# Design review: a minibinder for a putative lumazine-binding protein

The target is a putative lumazine-binding protein from Pseudomonadota, possibly one domain of it.

Target sequence: MNEIQTIATAINGYFDLMYEADDSRFPDVFHEASLIHGLREGKLTAWSASEFRDVMRNRPSPASLKSPRDQEILSIEHTLPDLASAKVRVRIGQIGFLDHLTYHRVDGKWLVTSKAFHVAQIFPTGS

Starting binder: MNVVFENAPKIKIGEFTAQIITLEQKSEVNFVATYRVERNGKVVEIPVRIGLEKSLAKNVTQEQLEAIAEHFLPFEIFEYKKEQ

All structures and outcomes here are computed predictions, with nothing measured in a laboratory.

## 1. I13L+N30M

Given the binder swaps I13L+N30M, predicted binding dropped. Both old and new side chains at position 13 only grazed target N58, and M30 lay against target E41 as N30 had. Elsewhere, binder G14 lost its backbone hydrogen bond to target N58, and binder F78 traded target D54 for E51. The lost bond may have contributed, but neither swap was isolated.

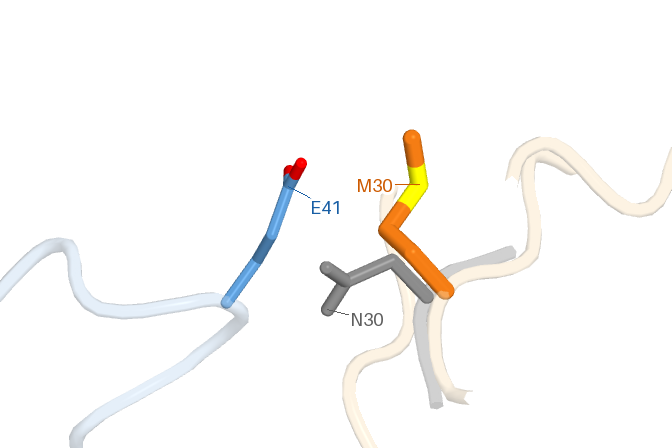
The N30M swap beside target E41, with the old side chain gray, the new one orange and the target blue. These views use one predicted model apiece and draw its polar contacts as dashes; the discussion ignores those that don't recur across predictions.

## 2. V60I+F75M+E79N

Under V60I+F75M+E79N, modelled affinity went down. Binder F75, on the second helix, had nestled among target W47, F52 and V55, and the slimmer methionine no longer reached F52. I60 kept its loop's contact with target I122, while N79 turned a glancing touch on target W47 into a hydrogen bond. Binder H71 lost a backbone hydrogen bond to target R59, and binder P74 left target V55. The new bond apparently could not offset these losses.

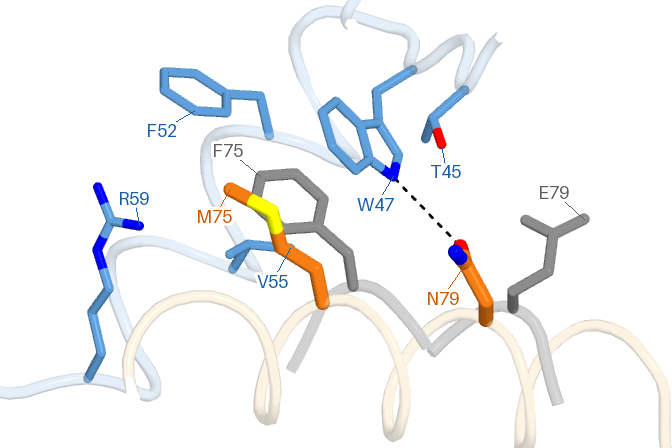
F75M and E79N with target T45, W47, F52, V55 and R59.

## 3. L56G+F75K

L56G+F75K rendered the binder far less sticky in the prediction. No reliable bound arrangement emerged. Glycine removed the first-helix side chain that had rested on target A120 and Q121, and lysine brought a charge to a position facing hydrophobic residues. Either could have been damaging.

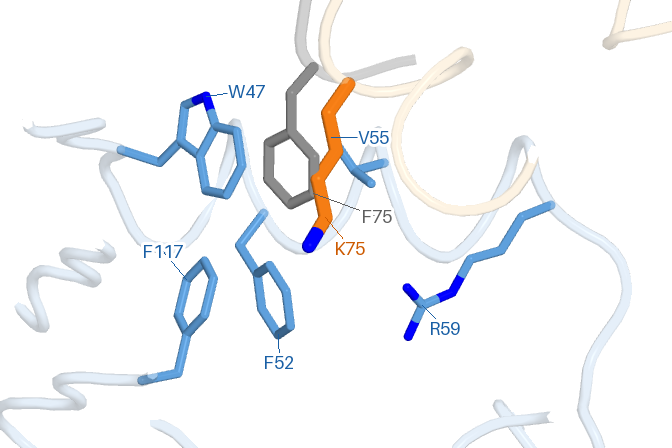
F75K with target W47, F52, V55, R59 and F117.

## 4. Q64L

Computationally, the variant carrying Q64L bound far less favorably than the template, still the starting design. Binder Q64, on the second helix, had leaned on target I122 and hydrogen-bonded to the backbone of target F123. The variant could not be placed with confidence. Leucine offers a greasy surface but no side-chain hydrogen bond, which suggests that the amide helped anchor this end of the interface.

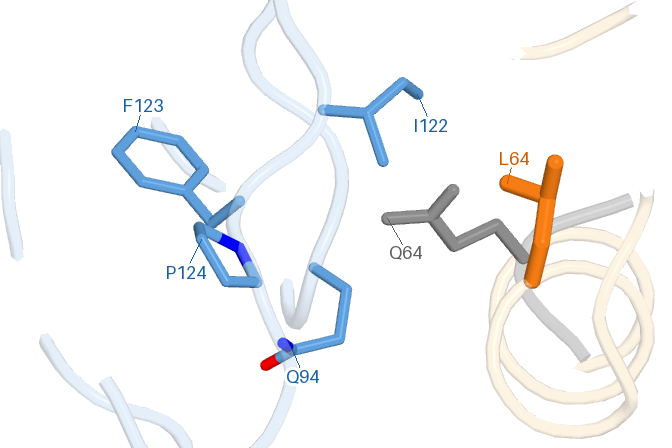
Q64L with target Q94, I122, F123 and P124.

## 5. L56Y+E76L+E79M

With L56Y+E76L+E79M, predicted binding fell steeply. The modelled complex was too uncertain to read. Tyrosine added bulk where binder L56 had met target A120 and Q121, leucine could not replace the salt bridge from binder E76 to target R40, and methionine replaced a glutamate that had only brushed target W47. Crowding and the missing charge pair were both plausible causes.

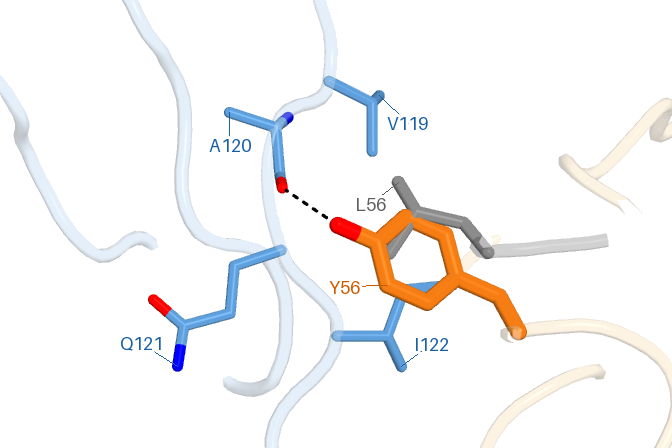
L56Y with target V119, A120, Q121 and I122.

## 6. F78V

Under F78V, modelled affinity went up, and this variant became the template. Binder F78, late in the second helix, had lain across target W47, D54 and V55, whereas valine touched target E51 instead. Binder K81 gained a salt bridge to target D54, although binder H71 lost its backbone hydrogen bond to target R59. The smaller side chain may have cleared the way for the lysine, giving the acidic D54 a better partner than an aromatic ring.

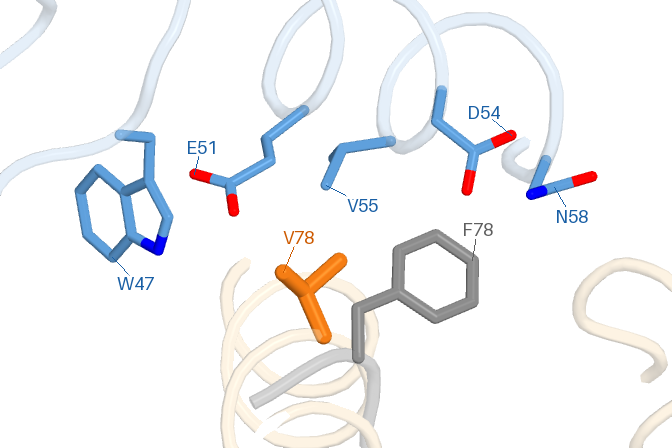
F78V with target W47, E51, D54, V55 and N58.

## 7. F75V

F75V made the binder much less sticky in the model. It left no trustworthy pose. Valine kept position 75 hydrophobic but was probably too short to span target W47, F52 and V55. The earlier methionine and lysine variants had also lost ground, and this lone swap pointed to a need for the ring's size and shape.

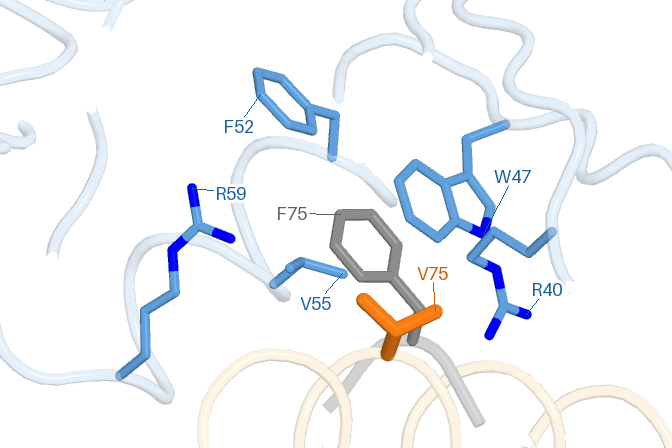
F75V with target R40, W47, F52, V55 and R59.

## 8. V60Y

In the computation, the V60Y variant bound less well than the template. Binder V60 had touched target I122 from a loop, while tyrosine made no lasting contact with the target. The ring may have been too large for a spot where valine and isoleucine had both fitted.

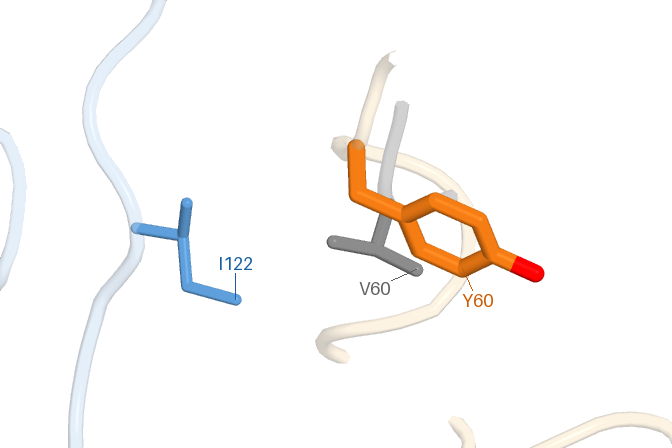
V60Y beside target I122.

## 9. N30Y+H71E

Given N30Y+H71E, predicted binding dropped sharply. Binder H71, midway along the second helix, had hydrogen-bonded to target R59 while resting on target I92, I95 and F97. Glutamate formed a salt bridge with R59 but, of that hydrophobic group, kept only I95. Y30 stayed against target E41, yet binder R49 lost both its packing and its salt bridge there. The new charge pair seemed poor compensation, though either swap could have driven the decline.

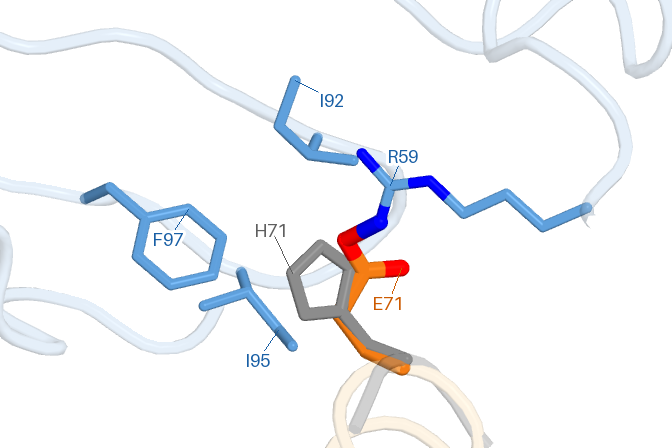
H71E with target R59, I92, I95 and F97.

## 10. E6D+P9E+I68L

Under E6D+P9E+I68L, expected affinity rose, and all three swaps joined F78V in the template. Binder loop positions 6 and 9 had no persistent target contact before or after. On the second helix, L68 retained the isoleucine's contacts with target I95 and I122 and also reached target V119. Leucine branches farther from the backbone and suits helices well, so a better fit was a reasonable explanation, although I68L was not tested alone.

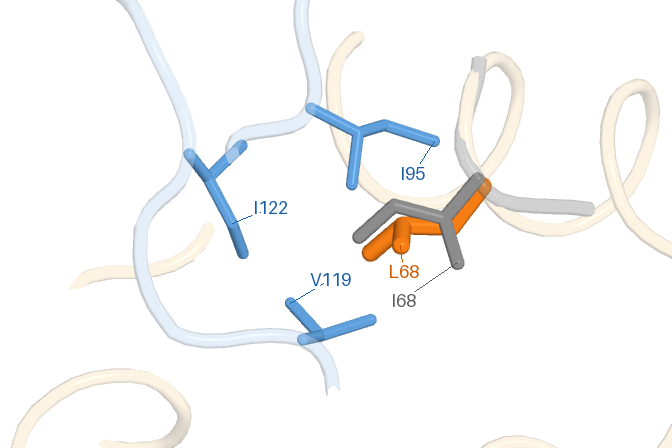
I68L with target I95, V119 and I122.

## 11. I13Y+L52F+K82V

I13Y+L52F+K82V left the binder far less sticky by prediction. Its placement on the target became uncertain. Larger rings replaced binder I13, which had skimmed target N58, and binder L52, which had sat against target I122. Valine removed the charge that binder K82 had used in a salt bridge to target E51. The separate costs could not be told apart.

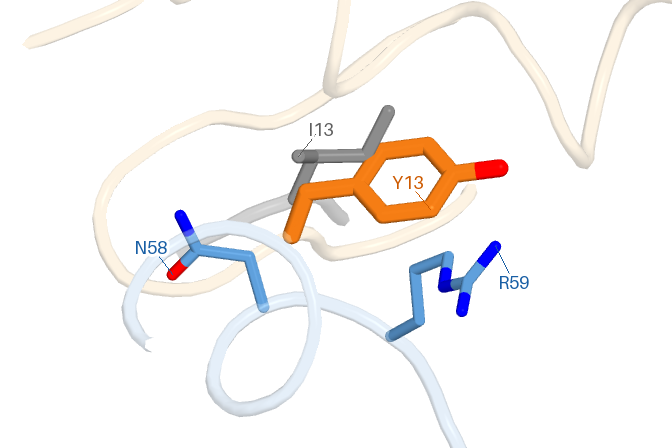
I13Y with target N58 and R59.

## 12. N30D

Computationally, the variant carrying N30D bound comparably to the template, and the swap was not kept. Binder N30 had touched target E41 from a strand, and aspartate let that contact lapse, perhaps because like charges repel. The level result suggested that this contact contributed little.

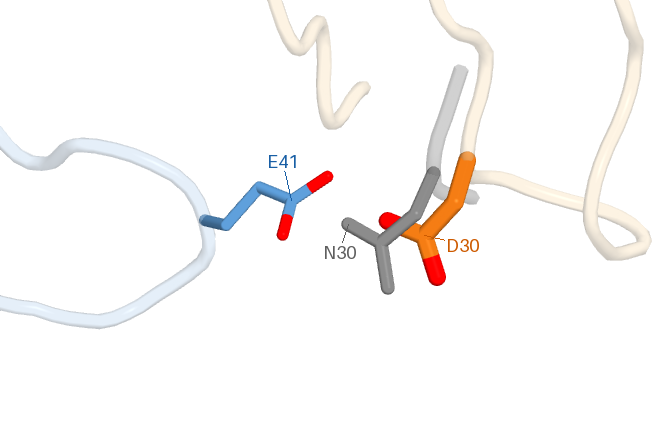
N30D beside target E41.

## 13. N30M+L56F+H71F

With N30M+L56F+H71F, predicted binding declined greatly. M30 lost steady contact with target E41, and F56 kept target A120 but not Q121. F71 preserved the packing on target I92, I95 and F97, also lay against target R59, and made a backbone hydrogen bond to it. Its ring, however, could not supply histidine's side-chain hydrogen bonding. These modest contact changes did not fully explain so large a fall.

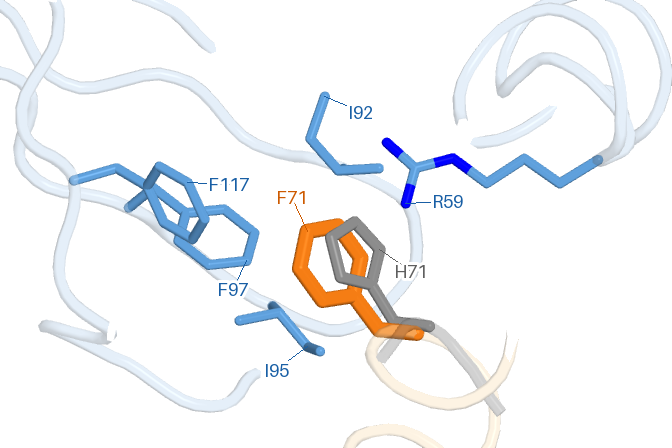
H71F with target R59, I92, I95, F97 and F117.

## 14. E63D+F75Q+K82Q

Under E63D+F75Q+K82Q, modelled affinity went far down. No dependable complex was found. In the template, binder E63 had touched and hydrogen-bonded to target T125, binder F75 had reached target F117 as well as W47, F52 and V55, and binder K82 had paired with target E51. The swaps shortened the first, made the second polar and neutralized the third. Given the F75V result, losing the ring might have been enough.

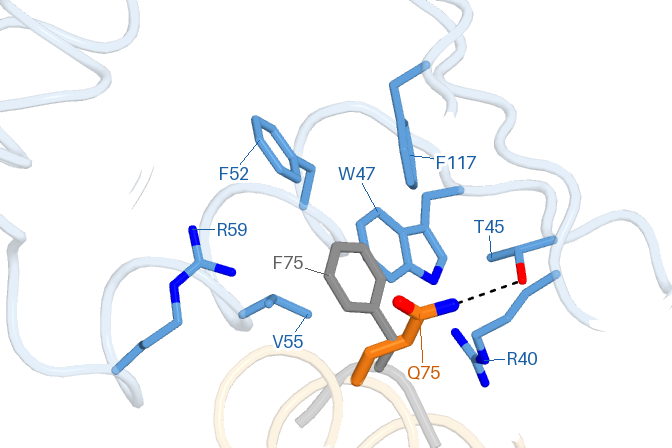
F75Q with target R40, T45, W47, F52, V55, R59 and F117.

## 15. E24K+V37A

E24K+V37A rendered the binder stickier in the prediction, and both swaps entered the template. Neither strand position held a steady target contact before or after, but binder K26 gained a salt bridge to target E41. A more positive local charge or a small shift in the sheet may have favored that pairing. The effect appeared indirect and could not be assigned to either swap.

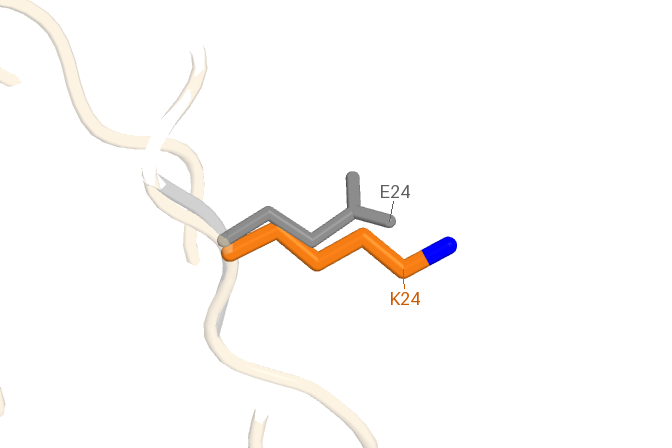
The E24K swap, with no target residue near enough to be drawn.

## 16. K12R+F72V

As computed, the K12R+F72V variant bound much less favorably than the template. Strand position 12 only grazed target N58 with either side chain. Binder F72, on the second helix, had covered target F97, F117 and V119, and valine held none of them. Binder K26 also lost its salt bridge to target E41, binder L56 left target V119, and binder L68 left target I122. Removing the ring probably loosened the wider interface, though K12R came with it.

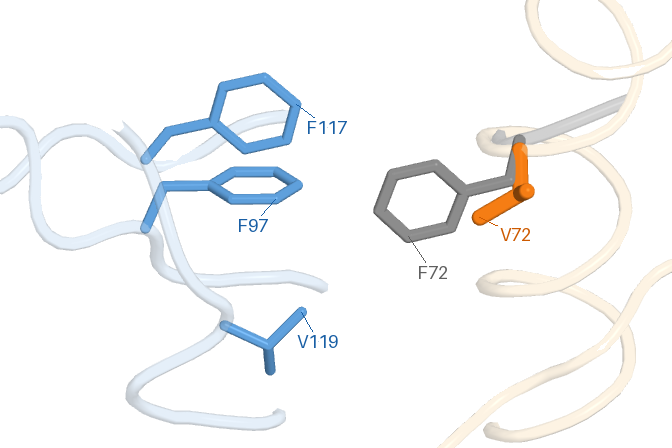
F72V with target F97, F117 and V119.

## The resulting design and the target's preferences

The best design came from variant 15 and carried E6D+P9E+E24K+V37A+I68L+F78V. It was predicted to bind far better than the starting binder, with a confidently modelled interface.

Final binder: MNVVFDNAEKIKIGEFTAQIITLKQKSEVNFVATYRAERNGKVVEIPVRIGLEKSLAKNVTQEQLEALAEHFLPFEIVEYKKEQ

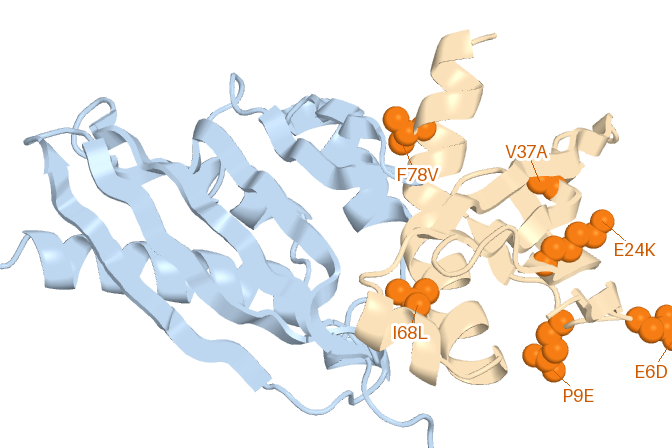
The whole final complex, with the target pale blue, the binder pale orange and side chains that differ from the start as orange spheres.

The predictions favored a hydrophobic face on the binder's second helix, with large aromatics at its center: F75 against target W47, F52, V55 and F117, and F72 against target F97, F117 and V119. Aliphatic side chains suited the flank, with binder L52, L56 and L68 covering target V119 through I122 between them. Binder position 78 did better with a small valine than with a ring.

Two binder positions appeared to need both packing and hydrogen bonding: Q64, beside target I122 and the F123 backbone, and H71, between target R59 and the I92, I95 and F97 patch. The favored design also paired charges around the rim, with binder K26 and R49 meeting target E41, binder E76 meeting target R40, and binder K82 meeting target E51, though none of these pairs was tested alone.

The predictions argued against shrinking F75, making Q64 purely hydrophobic or placing a bulky ring at binder position 60. On the weaker evidence of combined swaps, they also discouraged shrinking F72, making position 75 polar, replacing H71 or L56, and removing the rim charges.